# Side-chain preferences of a minibinder against a carboxymuconolactone decarboxylase-like protein

A tryptophan in a loop near the C terminus stands out in the otherwise largely helical site considered here. The target is a carboxymuconolactone decarboxylase-like domain-containing protein from Actinomycetes, possibly one domain of it, and the design is a 67-residue minibinder.

Target sequence: MQARMTNPAYVLPGAMKGIGTLFQAIGEGGLRQDVAEIVGLRASQINGCGACVHGHTANLRKAGVSEERIAAVAAWRHAPFFSDAERAALKLTEAMTRLSDLSEESVPDALWDEVADHFDEKEISALILTVSVTNMFNRINTTIKEPAGTTWG

Starting binder sequence: MDLFGRVAVYELDDKTLLAVPMPFGLTFDEAEEIAEEVIKELPGDPERAAKEIKERMNADQYKLKKK

Backbone model:
């Protein structure tokens, strides 16, 4: 199993430069990296990006997150293993990832208020950008059929 | 290439762009320090510098987790 092509961000070096700058800026937001990996995993599960699911799962393991918590991310609503802050971040992630399913507001005011109860402006900025960039990677990787577990050469 | 998360990007010279997946727990400030150190130690050798940057970033992550 192999990708259809080299990742577009590698083919167009300006794209990779922009991605690097964006992550440097995201890092200034102060969002906990384990929260970033949890929301990255959830968006990737929804979009069916195997490469991204594999990568975020590996990072959560390296962070010492239990297999019980990792497995429960896909069904977090009925799992008592997540803090209120993590649940707010997961709700936002799902809403942002399912924009195409809209029949109502994608991010209702009540959801915004819940997120704002747990994260300050810089953290929310990092959260929104993290979820947005994850969705971008999900689209790229699924389009080029990037297999899970491919390592950087 | 498996692009899924944080990446650090460095221009090593006019012709060489290094993109490195960021290990969990490493900050961009720490990564920049590693990259600057290696570039000073290996001037004019971007291929070796890239390899060394990757190794040091992963070694620091590994050391922080050891007990």
């Amino acid at each position: 199993m192999q990708a259809r092509m080299t990742n577009p961000a590698y083919v167009l070096p300006g794209a990779m430069k922009g991605i690097g700058t964006l992550f440097q800026a995201i890092g200034e937001g102060g969002l906990r990296q384990d929260v970033a990996e949890i929301v990255g995993l959830r968006a990737s599960q929804i979009n069916g990006c195997g490469a991204c699911v594999h990568g975020h799962t590996a990072n959560l393991r390296k962070a010492g997150v239990s297999e019980e918590r990792i497995a429960a991310v896909a069904a977090w609503r009925h799992a008592p293993f997540f803090s209120d802050a993590e649940r707010a971040a997961l709700k936002l992630t799902e809403a942002m990832t399912r924009l195409s399913d809209l029949s109502e507001e994608s991010v209702p005011d009540a959801l915004w208020d819940e997120v704002a109860d747990h994260f300050d402006e810089k953290e929310i900025s990092a959260l929104i950008l993290t979820v947005s960039v994850t969705n971008m990677f999900n689209r790229i990787n699924t389009t080029i059929k990037e297999p899970a577990g491919t390592t950087w050469g | 290439m498996d692009l899924f998360g944080r990446v650090a990007v460095y221009e090593l010279d006019d012709k060489t762009l290094l993109a490195v997946p960021m290990p969990f727990g490493l900050t961009f400030d720490e990564a920049e320090e590693i990259a600057e150190e290696v570039i000073k130690e290996l001037p004019g050798d971007p291929e070796r510098a890239a390899k060394e940057i990757k190794e040091r970033m992963n070694a620091d992550q590994y050391k922080l987790k050891k007990k």

All structures and outcomes described here are computed, and none comes from an experiment. Each variant is made from, and compared with, the template, meaning the best design up to that point. Residues belong to the binder unless assigned to the target.

## The loop before the third strand

The Q61→S variant outperforms the template in predicted binding. Neither glutamine nor serine keeps a steady contact with the target from this loop, so local contacts do not explain the gain. Elsewhere, V7 meets target I19, D60 meets target W152 and E32 hydrogen-bonds to target Q24, while F24 leaves target D34. S61 is carried forward.

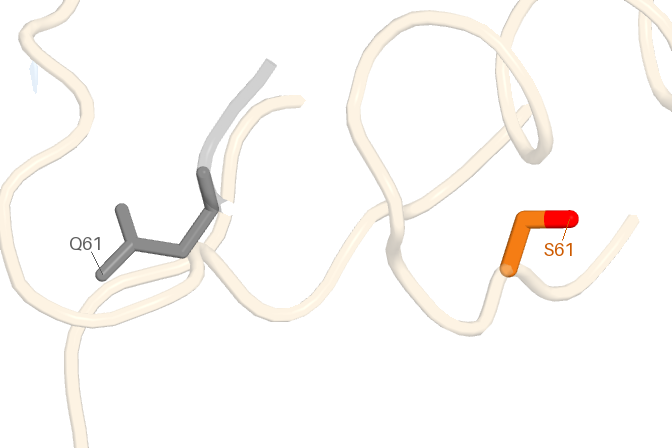
Q61→S, with the old binder laid onto the new pose, the old side chain gray and the new one orange; target residues, blue in close-ups, are too distant to appear. Only one of the repeated predictions is pictured each time, with dashes for its possible hydrogen bonds; the text counts only contacts that most of the models share.

## The N-terminal loop and the helix

With R6→Q and F28→I together, the binder is predicted to hold the target far less firmly. In the template, R6 in the N-terminal loop and F28 in the helix both rest against target F23, and F28 also contacts target Q24. The variant cannot be placed reliably on the target, so its contacts are unknown. Poorer cover of the target F23 ring is a possible cause, but neither mutation can be singled out. Neither is kept.

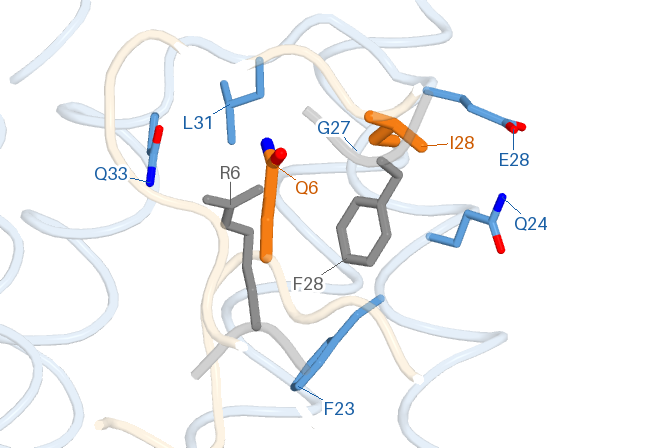
R6→Q and F28→I, with target F23, Q24, G27 and Q33.

For D2→A, the predicted result is worse binding. The aspartate lies against target A51 and T150 and makes a backbone hydrogen bond with target W152, although it sits near the like charge of target E146. Alanine contacts only target E146. The repulsion is gone, but a methyl group apparently offers too little to replace the lost contacts, and the template is unchanged.

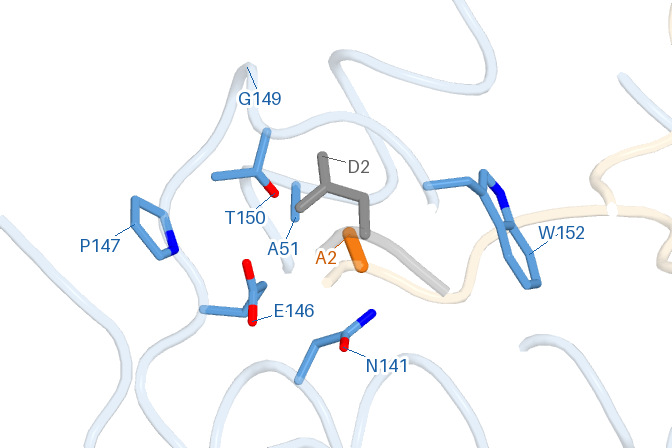
D2→A, with target A51, E146, T150 and W152.

If the binder carries D2→P, it is expected to bind more strongly. Proline also removes the negative charge, and it also gives up target A51 and the hydrogen bond, yet its ring nestles against target E146, T150 and W152. This broader packing, perhaps with a stiffer backbone, may be what separates it from alanine. M1 loses a backbone hydrogen bond to target E146. P2 enters the template.

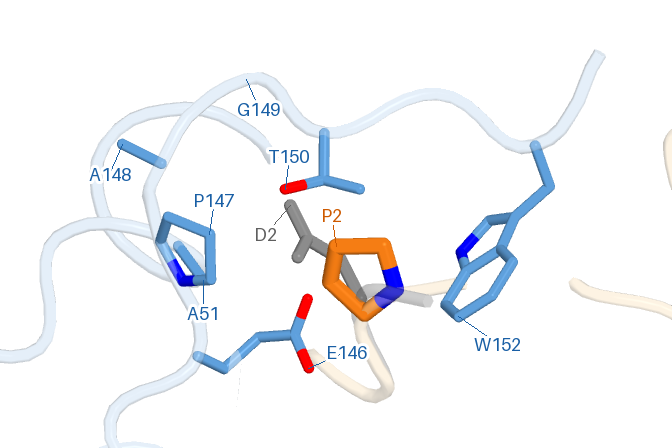
D2→P, with target A51, E146, T150 and W152.

The variant combining M1→G and F4→P falls far below the template in modelled binding. Position 1 trades packing against target W152 for a backbone hydrogen bond to it. F4 covers target C52, G55 and H56 and bonds to the histidine through its backbone, whereas proline loses both that bond and target G55. The backbone bond from L3 to target N141 and the contact of V9 with target G20 also disappear. Proline, smaller and lacking an amide hydrogen, could disturb this stretch, though the two mutations are not separated here. The pair is set aside.

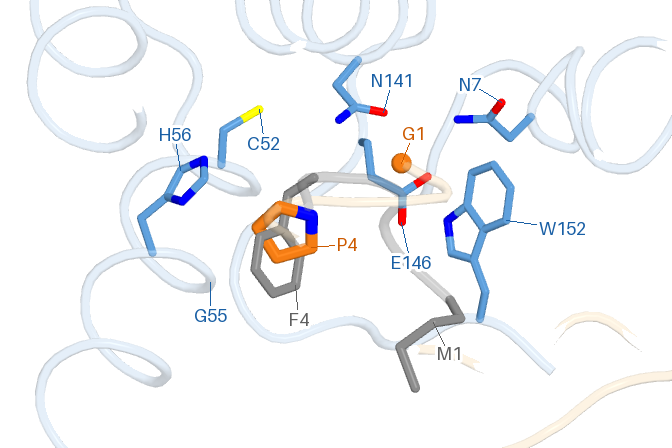
M1→G and F4→P, with target C52, G55, H56, N141 and W152.

With R6→P alone, the binder is predicted to hold the target about as firmly as before. Arginine leans on target F23 and hydrogen-bonds to target Q33, while proline retains only the contact with the ring. The charge and the hydrogen bond therefore seem dispensable when a compact side chain still meets target F23. The template retains R6.

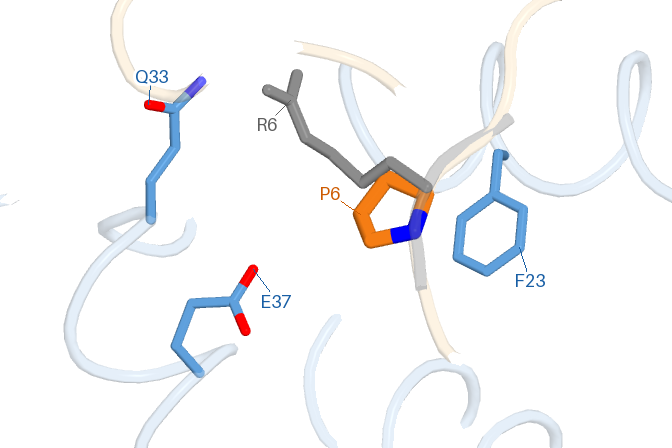
R6→P, with target F23, Q33 and E37.

For R6→F, the prediction is far worse binding. Phenylalanine stays on target F23, drops the hydrogen bond to target Q33 and reaches target I26 and A36, while V9 parts from target K17. Since proline forgoes the same bond at no evident cost, the likelier problem is a bulky, rigid ring that alters how the binder seats. The mutation is not kept.

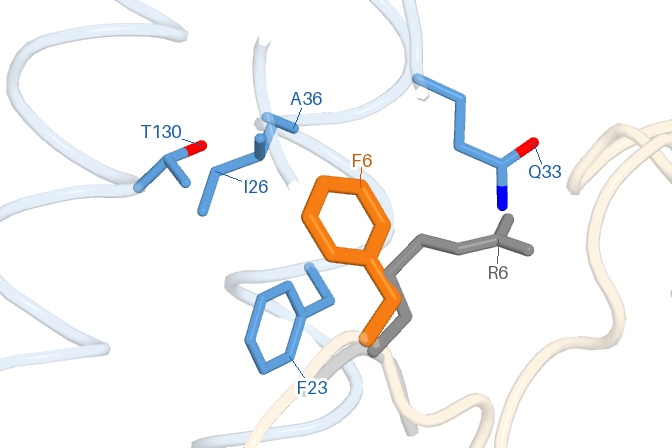
R6→F, with target F23, I26, Q33 and A36.

## The loop before the helix and the end of the third strand

If G25→Q is introduced, the binder is expected to bind less strongly. The backbone of G25 hydrogen-bonds to target Q33, but glutamine forms no lasting contact. Nearby, F28 loses target Q24, although R6 gains packing against target Q33. Glycine allows backbone angles that are costly for other residues, and this loop may need them to present its hydrogen bond. G25 stays.

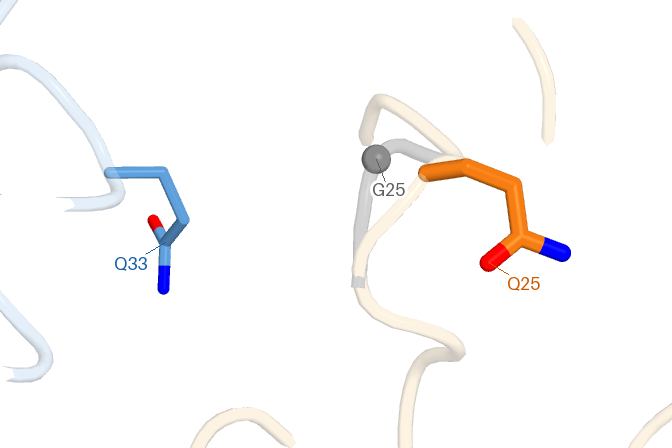
G25→Q, with target Q33.

The K66→M variant roughly parallels the template in predicted binding. Lysine and methionine alike only graze target P13 from the third strand, so the added hydrophobicity presumably finds little to bury. V9 loses its contact with target K17 without evident consequence. The template keeps K66.

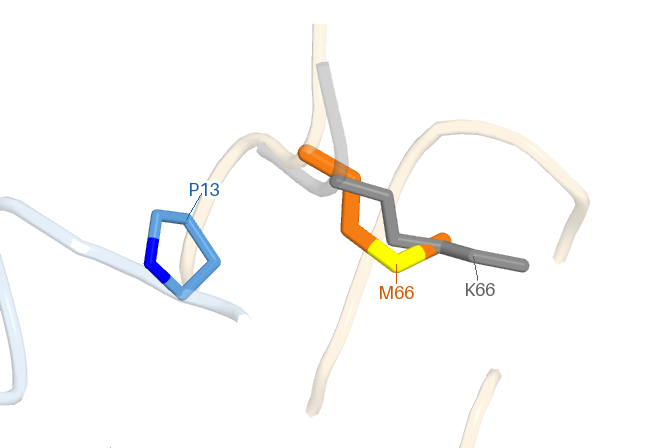
K66→M, with target P13.

## The approach to the first strand

With G5→L, the modelled binder holds the target far less firmly. G5 makes only glancing contact with target F23, H56 and F137. Leucine presses against target F23, A36, E37 and H56, and new contacts link M1 to target N7, L3 to target A9 and R6 to target Q33. These additions do not account for the loss. The loop may need glycine's flexibility, or may be strained in making room for a side chain. G5 is retained.

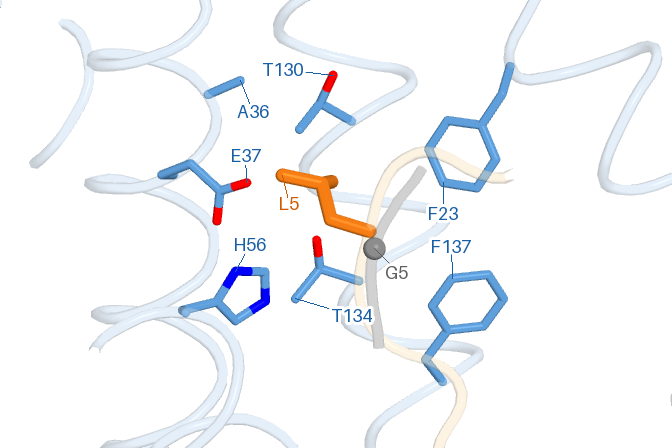
G5→L, with target F23, A36, E37, H56 and F137.

For V7→L, the predicted outcome is weaker binding. Valine, in the first strand, sits against target M16 and F23; the longer leucine instead reaches target I19, F137 and W152. A19 gains target W152 and R6 gains packing against target Q33, but F4 loses its backbone hydrogen bond to target H56. A short, β-branched residue probably suits the strand better and leaves the adjoining loop undisturbed. V7 remains.

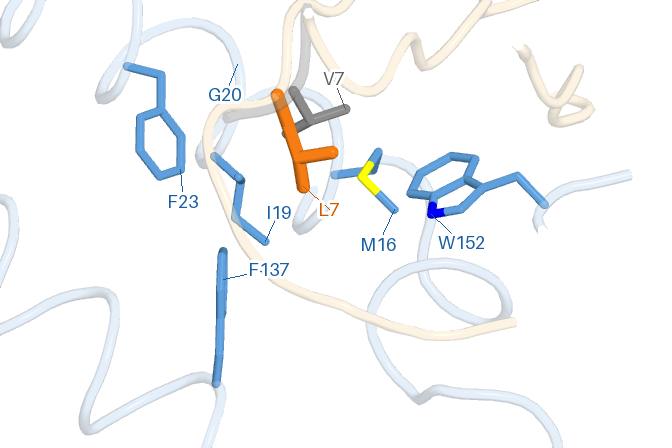
V7→L, with target M16, I19, F23, F137 and W152.

## The third strand and the N-terminal residues

The L64→K variant underperforms the template in computed binding. L64 lies on a nonpolar patch formed by target Y10, P13 and M16, whereas lysine has no persistent partner on the target, and Y62 also loses target Y10. New packing of E11 against target K17, and of L17 against target M16 and K17, does not compensate. The patch appears to prefer a hydrocarbon to a charged group that must stay hydrated. L64 is kept.

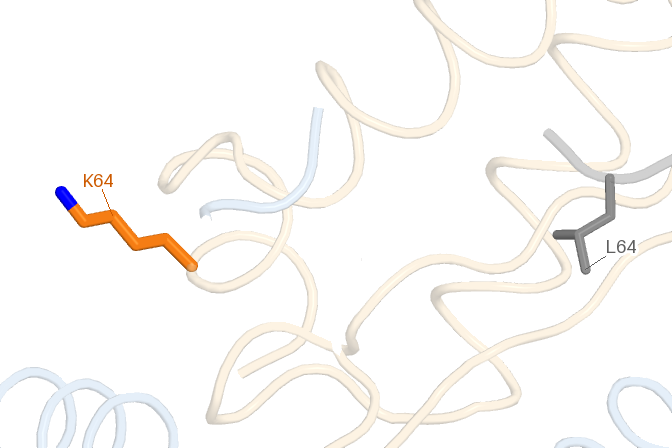
L64→K, with the old binder laid onto the new pose and no target residue near enough to draw.

If the binder carries L3→K, it is predicted to bind far less strongly. Leucine fits against the hydrophobic side chains of target M16 and F137. Lysine preserves the backbone bond to target N141 but turns to form a salt bridge with target E146 and a hydrogen bond with target T150. P2 loses target E146, and Y62 moves from target Y10 to target W152 and G153. The new polar pairs, which compete with water, seem a poor exchange for nonpolar burial. L3 stays.

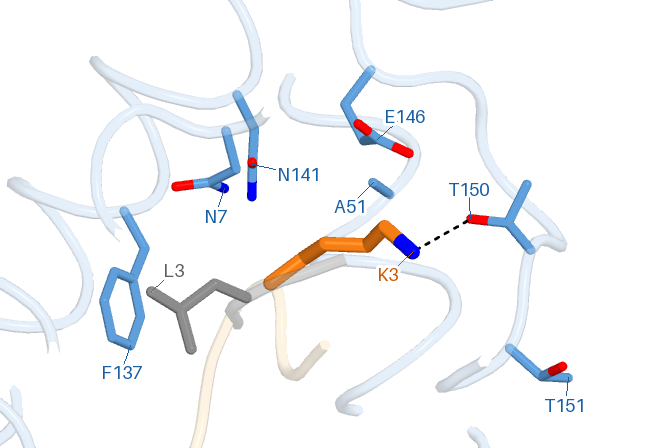
L3→K, with target F137, N141, E146 and T150.

With K65→I, the binder is expected to hold the target more firmly. The lysine only brushes target P13, but isoleucine covers target Y10, P13 and M16, while L64 withdraws from the first two. Being hydrophobic and β-branched, isoleucine plausibly suits both the patch and the strand. Its neighbors also rearrange: D60 forms a salt bridge with target K62, S61 meets target W152, and K63 replaces Y62 against target Y10. I65 joins the template.

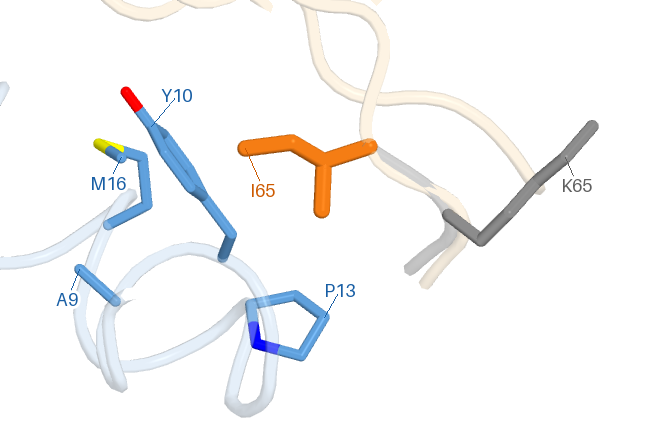
K65→I, with the old binder laid onto the new pose, beside target A9, Y10, P13 and M16.

For M1→G together with R6→P, the prediction is better binding. M1 has a backbone hydrogen bond to target Y10 and lies against target W152. Glycine keeps that bond and adds bonds to target W152 and the backbone of target T151. P6 stays on target F23 without arginine's bond to target Q33, which now bonds to the backbone of L26. P2 gains target T150 and F4 gains target N59, while F24 loses target E37.

R6→P alone makes little difference on an earlier template, which hints that glycine helps by letting the terminus approach closely, but M1→G is never examined alone. The result also points to F4→P as the likelier liability in the earlier pairing. G1 and P6 are both carried forward.

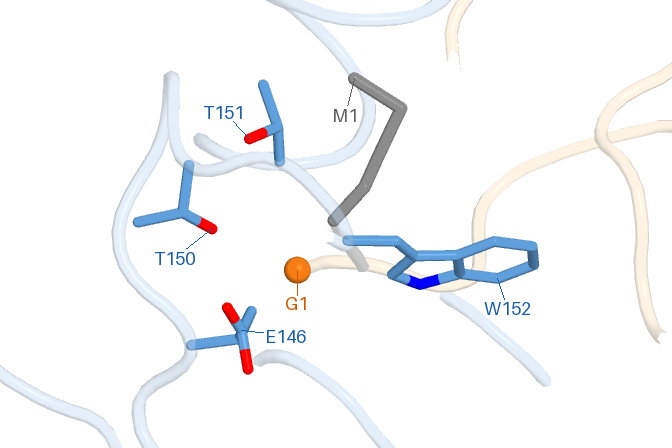
M1→G, with target E146, T150, T151 and W152.

The G1→I variant falls short of the template in predicted binding. Isoleucine touches the same target residues, Y10, T151 and W152, but through packing in place of glycine's hydrogen bonds. P2 gains a backbone bond to target W152 and E32 a bond to target Q24, while P2 loses target A51 and L3 loses target M16. Bulk at the terminus probably keeps the backbone from its partners and shifts the residues that follow. G1 is retained.

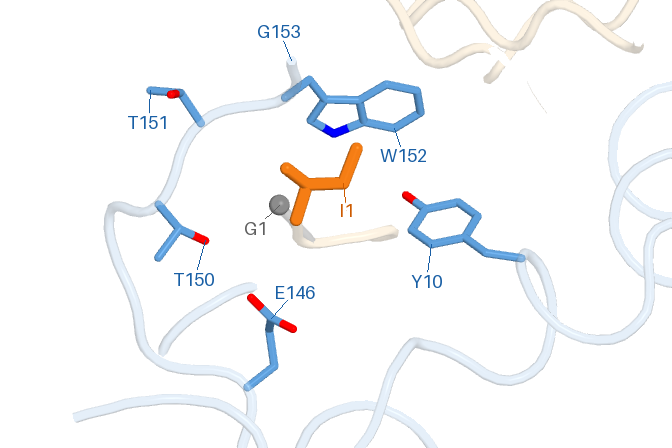
G1→I, with target Y10, T150, T151 and W152.

## The whole interface

The best design overall carries M1→G, D2→P, R6→P, Q61→S and K65→I. It is predicted to bind far better than the starting binder, and its interface is modelled with confidence.

Final binder sequence: GPLFGPVAVYELDDKTLLAVPMPFGLTFDEAEEIAEEVIKELPGDPERAAKEIKERMNADSYKLIKK

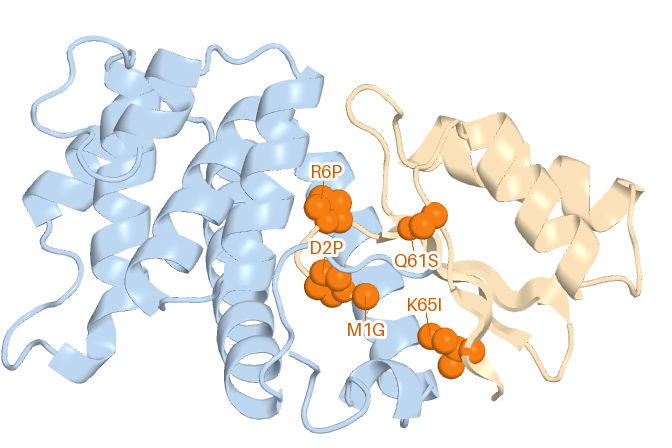
The final complex, with the target pale blue, the binder pale orange and side chains that differ from the start as orange spheres.

The predictions favor a compact N-terminal loop with two hydrophobic anchors: leucine at position 3, against target M16, F137 and W152, and phenylalanine at position 4, against target C52, G55, H56 and N59. Their backbones bond to target N141 and H56, respectively. Around them, the preferred residues are glycine at positions 1 and 5, proline at 2, and valine at 7. Position 6 accepts proline or arginine against target F23.

Beyond that loop, the models favor glycine at position 25 for its backbone bond to target Q33, and aliphatic residues at 64 and 65 by the patch of target Y10, P13 and M16. The best design also keeps F28 on target F23 and Q24, and surrounds target W152 with residues from several loops and strands.

The predictions disfavor lysine at positions 3 and 64, added bulk at 1, 5, 7 and 25, alanine at 2, phenylalanine at 6, and probably proline at 4. Extra contacts, even a salt bridge, are not expected to help when they displace a hydrophobic anchor or the backbone hydrogen bonds around it.